A minibinder against a Bacillaceae DUF3846 domain-containing protein

Target sequence: MTILHLSTKNKEFEEKQLDNFNIDAIQGMVNGSPEALYLPENIVLWKNPKAAVLNEEKTLVLRHEGEMSDYIHGEIVVTGTDGTKTTALNEEQKKQFKDQLEKVEVDGETLYAVNY

Starting 82-residue binder: MRKEYKKLVHKLFYILRDAIHYVNKHIRNPKYKEKARKYFEEFDKVLKKLEKLAKKLNLEGGEILILSSFQSLSKLYKKILQ

The two are predicted to dock like this:
């Protein structure tokens, strides 16, 4: 089951395969209780909302309706949904997610920005 | 029942987008606290309905993941918005 993963190491979205979509799998990848952020085209971005308190690095910029909303800290996982359950990303969803990414400069570092 | 469950999950996703945004603004500017509370109260109201339906359904792992994330967020944001 194909997903996208952004690690704190390289801060690029890479394809990875998961065997299943249980809470332990996503929880292990984001290092804690995951928060789901719903995006267009049934794409879900998973992150640990406590990562900033745990001193993990900034990894992504969030915008809401064009306005700066927050920074994501720590590891990120991107999956699909059919409305009620987590699914793999299909090719259209991967393209849609990658096409809406922007690069921004934050304190001398380049991060991706996502609008939700 | 599954049709209604799907509608509630969809509604929670959209409420949560606004709730998260205003919680994030509250961290930077306390004047947004009450607006964040309003979105989050609606989130909790709908989440309680979802939980009641969930007890009547045999949820699979991917559905449990989404439900559990909503429940964890409810607990987290109650603490933040005290």
């Amino acid at each position: 089951m194909t997903i996208l993963h952004l690690s704190t190491k390289n801060k690029e979205f890479e394809e990875k395969q998961l065997d299943n979509f249980n809470i332990d799998a996503i929880q292990g990848m984001v290092n804690g209780s995951p928060e789901a952020l719903y995006l267009p085209e049934n794409i879900v971005l998973w992150k640990n909302p406590k990562a900033a308190v745990l001193n993990e690095e900034k990894t992504l910029v969030l915008r809401h309706e064009g306005e700066m909303s927050d920074y994501i800290h720590g590891e990120i996982v991107v999956t699909g949904t059919d409305g009620t359950k987590t699914t793999a990303l299909n090719e259209e969803q991967k393209k849609q997610f990658k096409d809406q990414l922007e690069k921004v400069e934050v304190d001398g570092e380049t991060l991706y920005a996502v609008n939700y | 029942m599954r049709k209604e469950y799907k509608k509630l999950v969809h509604k929670l996703f959209y409420i949560l987008r606004d709730a998260i945004h205003y919680v994030n603004k509250h961290i930077r500017n306390p004047k947004y606290k009450e607006k964040a509370r309003k979105y989050f109260e609606e989130f909790d109201k709908v989440l309680k309905k979802l939980e009641k339906l969930a007890k009547k359904l045999n949820l699979e792992g991917g559905e449990i993941l989404i439900l559990s994330s909503f429940q964890s967020l409810s607990k987290l944001y109650k603490k933040i918005l005290q």

The site centered on the target's strands and adjoining loops. Binder helix 1 ran past target Thr84, Tyr38, Tyr116, His64, Ser69 and Asp70, while helix 3 covered target Ile23, Ile26 and Trp46 and reached Glu35. All structures were predicted, and the binding outcomes were computed from their interfaces rather than measured. Each trial modified the incumbent, the best design so far.

Trial 1 made the replacements F13L/N24H, and predicted affinity fell. Binder Phe13 had rested on target Tyr38, and binder Asn24 had hydrogen-bonded to target Ser69. The variant could not be placed reliably, so its contacts offered no explanation.

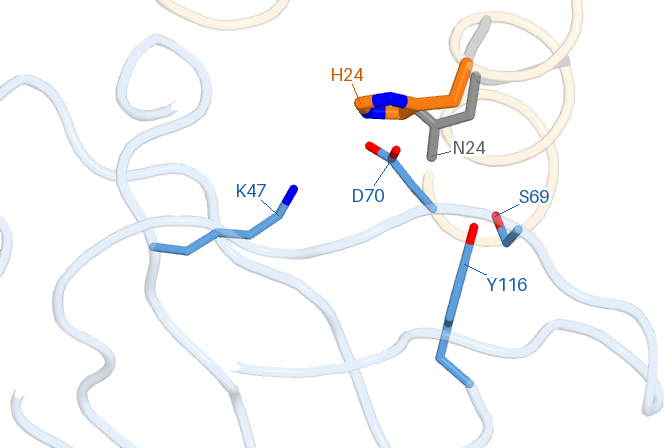
N24H laid onto the earlier pose near target Ser69 and Asp70, with the old side chain gray, the new one orange and target residues blue. Throughout, dashed lines are the polar contacts of just the one model drawn; the discussion ignores those that don't recur across predictions.

Trial 2, I20Y/L76R, gave a large predicted gain and became the incumbent. Binder Ile20 had touched target Glu35 and Tyr116; tyrosine spread across Leu37, Lys47, Leu62 and Tyr116 and hydrogen-bonded to Asp70. Binder Arg76 kept leucine's contact with target Pro49 and added a salt bridge to Glu35. Each gave a carboxylate a partner, so both plausibly helped.

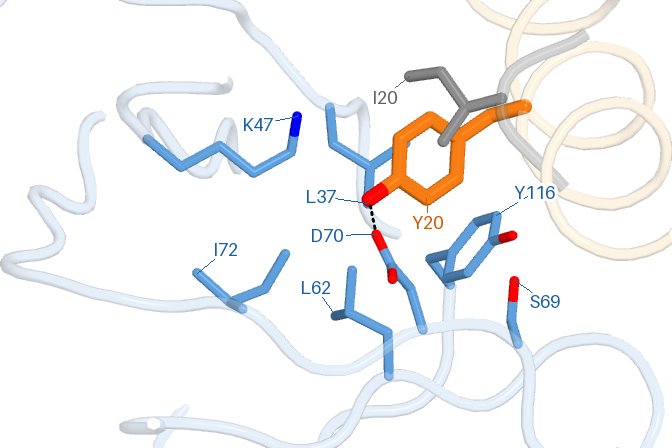
I20Y among target Leu37, Lys47, Leu62, Asp70 and Tyr116.

In trial 3, N24L/L65V was computed to be unfavorable. Binder Leu24 lost asparagine's contact with target Asp70. Binder Val65 still met target Ile23 and Trp46 but no longer Ile26 or Thr86, suggesting it was too short for this largely hydrophobic patch.

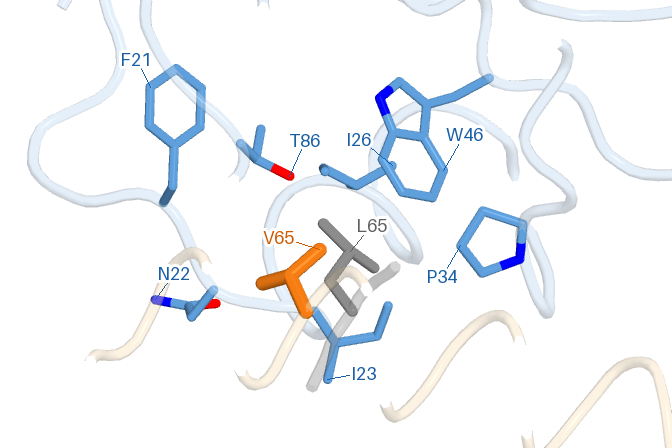
L65V beside target Ile23, Ile26, Trp46 and Thr86.

With R17W/H21Y in trial 4, predicted affinity decreased sharply. Binder Arg17 had hydrogen-bonded to the backbone of target Tyr38, and binder His21 to target Ser69 and Tyr116. The tryptophan lay against target Pro40 instead, and the tyrosine only grazed His64 and Glu65. The larger rings apparently could not reproduce the polar fit.

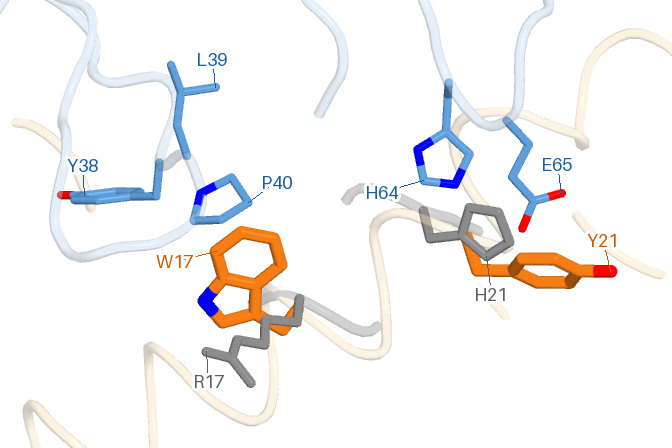
R17W/H21Y near target Tyr38, Pro40, His64 and Glu65, with the old binder laid onto the new pose.

Trial 5, F13H/L65Y, brought a large predicted loss. Binder His13 stayed on target Tyr38, but Tyr65 retained only target Ile23 from leucine's patch, and binder Gly62 lost its backbone bond to target Phe21. The rigid ring may have fitted poorly beneath helix 3.

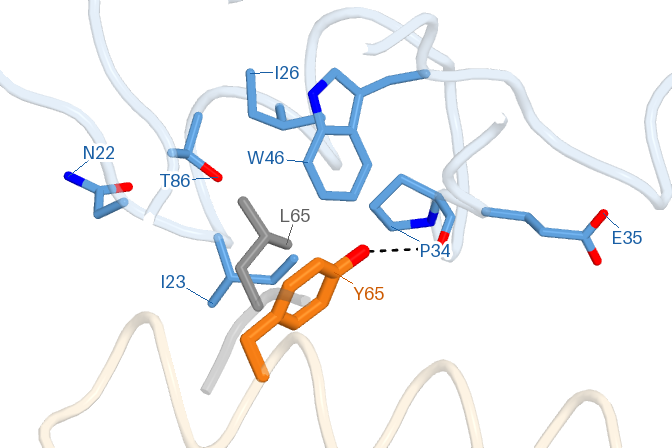
L65Y with target Ile23, Ile26, Trp46 and Thr86.

Trial 6 introduced Y20I/R28K, and predicted affinity fell. Of tyrosine's partners, binder Ile20 kept only target Tyr116. Binder Lys28 merely brushed target Ser69, where arginine had bonded to the backbone and also paired with Asp70. Both replacements withdrew polar partners from that aspartate, a likely cost.

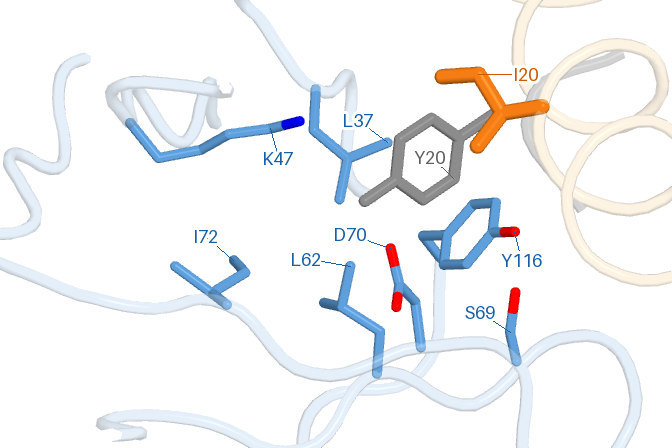
Y20I among target Leu37, Lys47, Leu62, Asp70 and Tyr116.

In trial 7, H10M/G61P was computed to be favorable, and both replacements were kept. Binder His10 had scarcely reached target Gly83, whereas methionine settled against it and Tyr38. Binder Pro61 met target Asn22, where glycine had skimmed Phe21. Added packing, and perhaps a stiffer start to helix 3, seemed to outweigh the lost backbone bond between binder Gly62 and target Phe21.

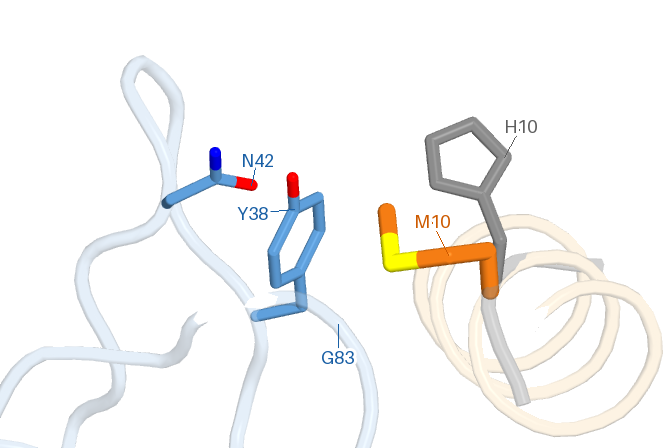
H10M near target Tyr38, Asn42 and Gly83.

Trial 8 tested L65M/I66W, and predicted affinity fell steeply. Binder Met65 kept leucine's partners except target Thr86. Binder Trp66 extended beyond target Trp46 and Lys85 to Ala36, Val44 and Thr81. However, binder Pro61 left target Asn22 and binder Gly62 lost its bonds to target Thr86, as though added bulk had displaced the start of the helix.

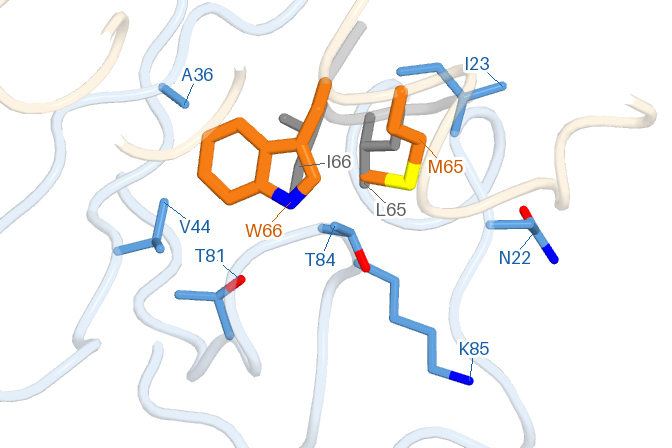
L65M/I66W with target Ile23, Ala36, Val44, Thr81 and Lys85.

F13Y/R17A, in trial 9, produced a predicted loss. Binder Tyr13 met target Tyr38 as phenylalanine had. Binder Ala17 touched only target Tyr116, giving up arginine's packing on Tyr38 and its bonds to the Tyr38 and Leu39 backbone. That truncation seemed the likelier cause.

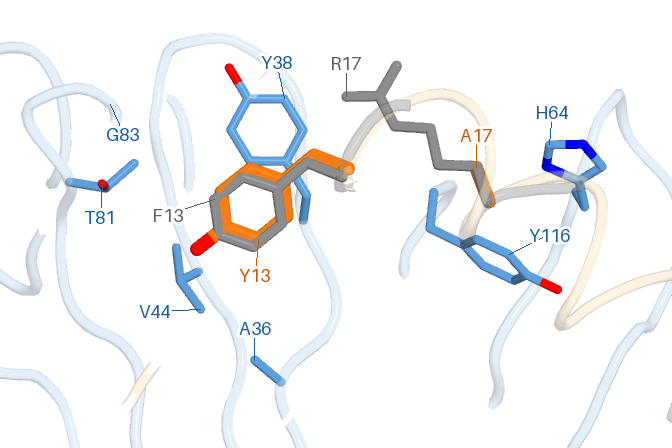
F13Y/R17A near target Tyr38, His64 and Tyr116.

Trial 10, R28Y/E63A, left predicted affinity about level, and the incumbent stayed. Binder Tyr28 lost arginine's bond to target Ser69, while binder Ala63 kept target Lys85 but not Thr84. Neither lost contact appeared essential.

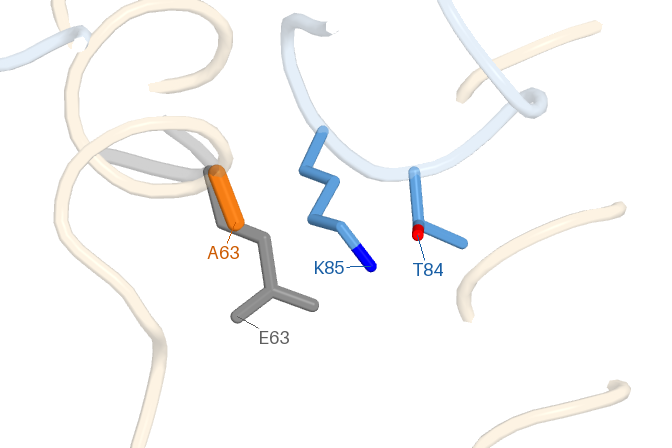
E63A beside target Thr84 and Lys85.

In trial 11, Y20I/R76G was computed to be strongly unfavorable. Binder Ile20 made only glancing contacts, with no bond to target Asp70, and binder Gly76 gave up target Glu35 and Pro49. Glycine may also have loosened the helix.

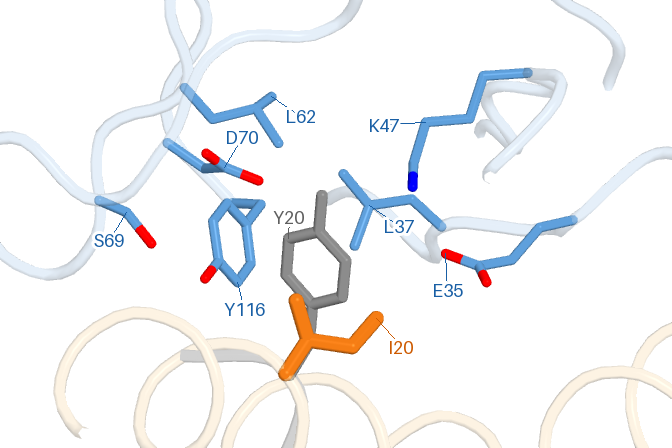
Y20I with target Glu35, Leu37, Asp70 and Tyr116.

With K6L/D18N in trial 12, predicted affinity decreased. Binder Leu6 stayed against target Gly83 and Thr84 but lacked lysine's bond to the Asp82 backbone. Binder Asn18 still bonded to target His64 and removed a negative charge near Glu65. Since that looked harmless, losing the lysine was the more plausible cost.

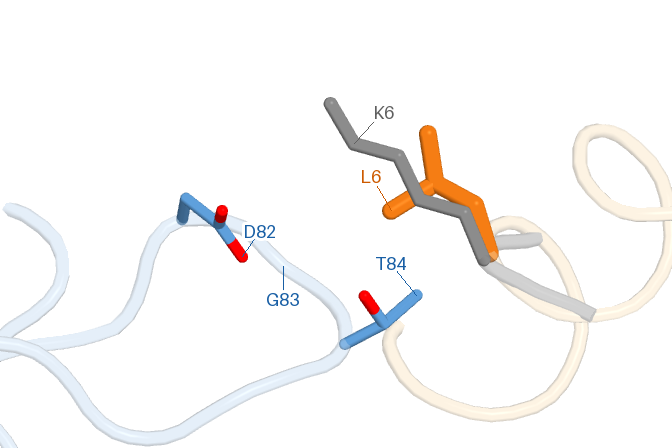
K6L beside target Asp82, Gly83 and Thr84.

Trial 13, S69K/L73R, led to a large predicted loss. Binder Ser69 had sat against target Trp46 and bonded to the Ala36 backbone, while binder Leu73 lay on target Glu35. Long charged side chains may have crowded this spot, but no dependable pose emerged to support that idea.

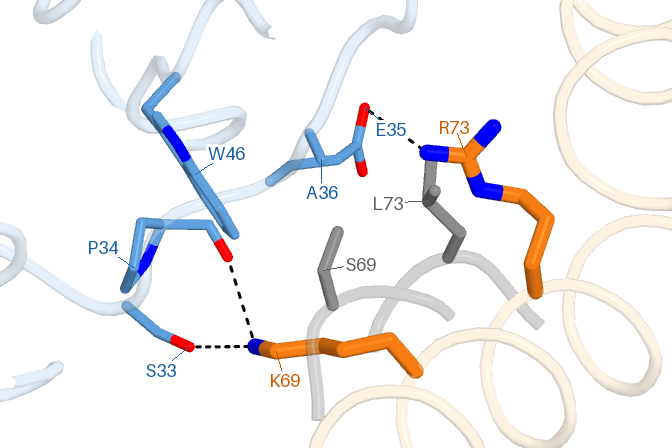
S69K/L73R near target Glu35, Ala36 and Trp46.

Trial 14 made R76E alone, and predicted affinity fell sharply. Binder Glu76 paired with target Lys50 instead of Glu35 and left Pro49, and binder Ser72 also lost its bond to target Glu35. The new salt bridge was evidently a poor substitute, arguing for positive charge here despite the nearby target Lys47.

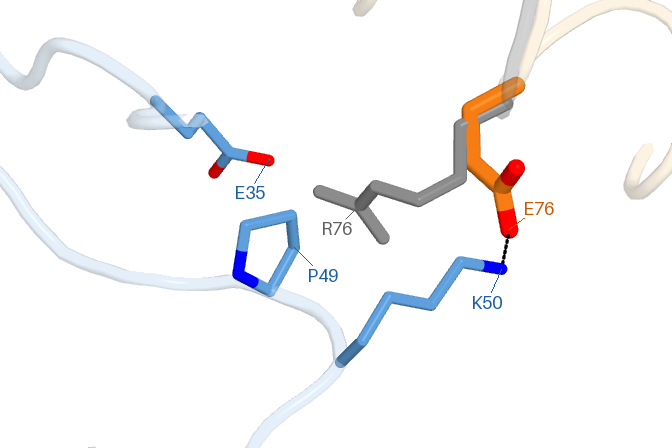
R76E with target Glu35, Pro49 and Lys50.

R17K/E63D, in trial 15, made little predicted difference and was not kept. Binder Lys17 preserved arginine's packing and its bond to the target Tyr38 backbone, and binder Asp63 stayed with target Thr84 and Lys85. Similar chemistry apparently sufficed.

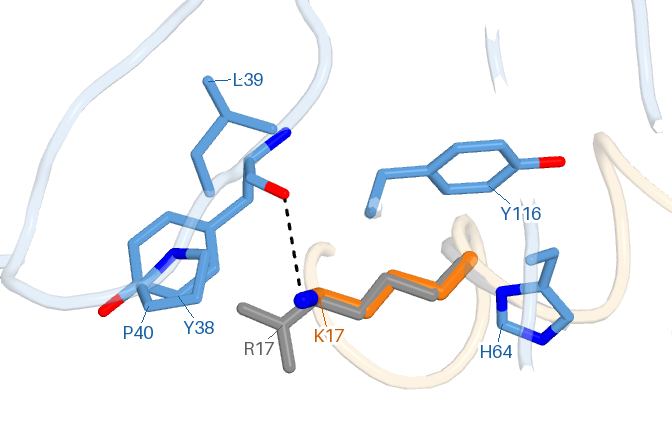
R17K near target Tyr38, Leu39 and Tyr116.

Trial 16 made L73A alone, and predicted affinity rose, giving a new incumbent. Leucine's packing against target Glu35 gave way to a hydrogen bond from the backbone of binder Ala73, although binder Arg17 lost its bonds to the target backbone. Removing a greasy side chain from beside a carboxylate probably helped.

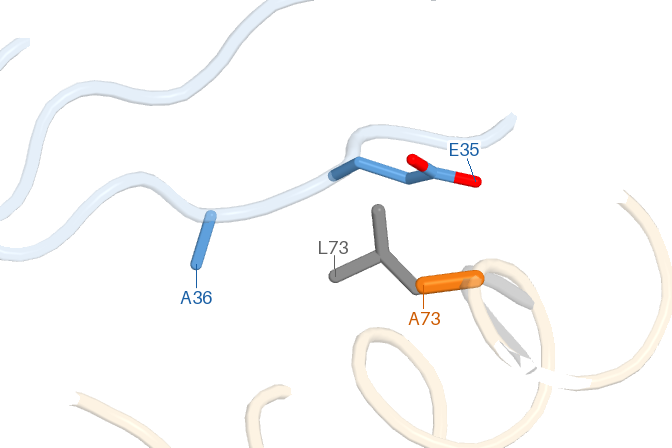
L73A beside target Glu35 and Ala36.

With L65M/A73H in trial 17, predicted affinity increased, and both were carried forward. Binder Met65 added target Phe21 and Asn22 to leucine's partners. Binder His73 kept the backbone bond and added side-chain bonds to target Glu35 and the Ala36 backbone, while binder Arg17 regained its bond to target Tyr38. Either replacement could have been responsible, but the result cast suspicion on the tryptophan in trial 8.

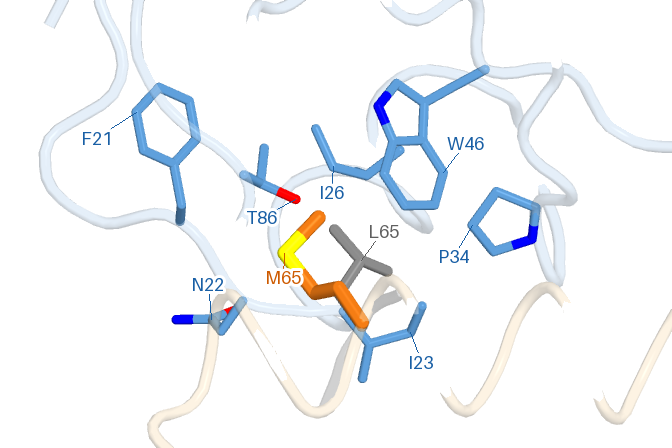
L65M among target Phe21, Asn22, Ile23, Ile26, Trp46 and Thr86.

In trial 18, R17Y/H21N was computed to be unfavorable. Binder Tyr17 bonded to target His64 instead of the Tyr38 backbone, and binder Asp18 lost its own bond to that histidine. Binder Asn21 held target His64 and Tyr116 but released Ser69. The rearranged bonds apparently did not compensate.

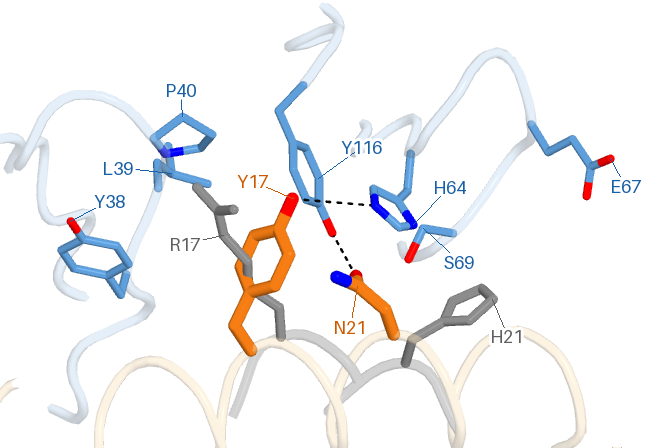
R17Y/H21N near target Tyr38, His64, Ser69 and Tyr116.

The best design came from trial 17 and carried H10M/I20Y/G61P/L65M/L73H/L76R. Its interface was modelled with confidence, and its predicted affinity ranked far above that of the start.

Final sequence: MRKEYKKLVMKLFYILRDAYHYVNKHIRNPKYKEKARKYFEEFDKVLKKLEKLAKKLNLEPGEIMILSSFQSHSKRYKKILQ

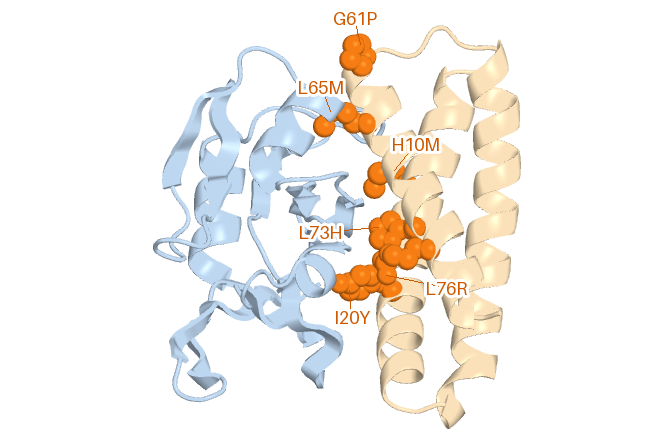
The final complex, with the target pale blue, the binder pale orange and side chains that differ from the start as orange spheres.

Most replacements came in pairs, so individual preferences remained largely inferred. On helix 1, the predictions favored tyrosine at binder position 20, spanning target Leu37, Leu62 and Tyr116 and bonding to Asp70. They also favored arginine or lysine at binder position 17 and methionine at 10, both against target Tyr38, histidine at 21 toward target Ser69, and lysine at 6 toward target Asp82. Binder positions 28 and 63 appeared tolerant.

On helix 3, they favored proline at 61, methionine or leucine at 65 in the hydrophobic patch, and partners for target Glu35: arginine at 76, and histidine or alanine rather than leucine at 73. The clearest thing to avoid was glutamate at binder position 76. Predicted losses also accompanied aromatic rings at 17, 65 or 66, shortened side chains at 17, 20, 65 or 76 where they gave up packing, and long cations at 69 and 73 together.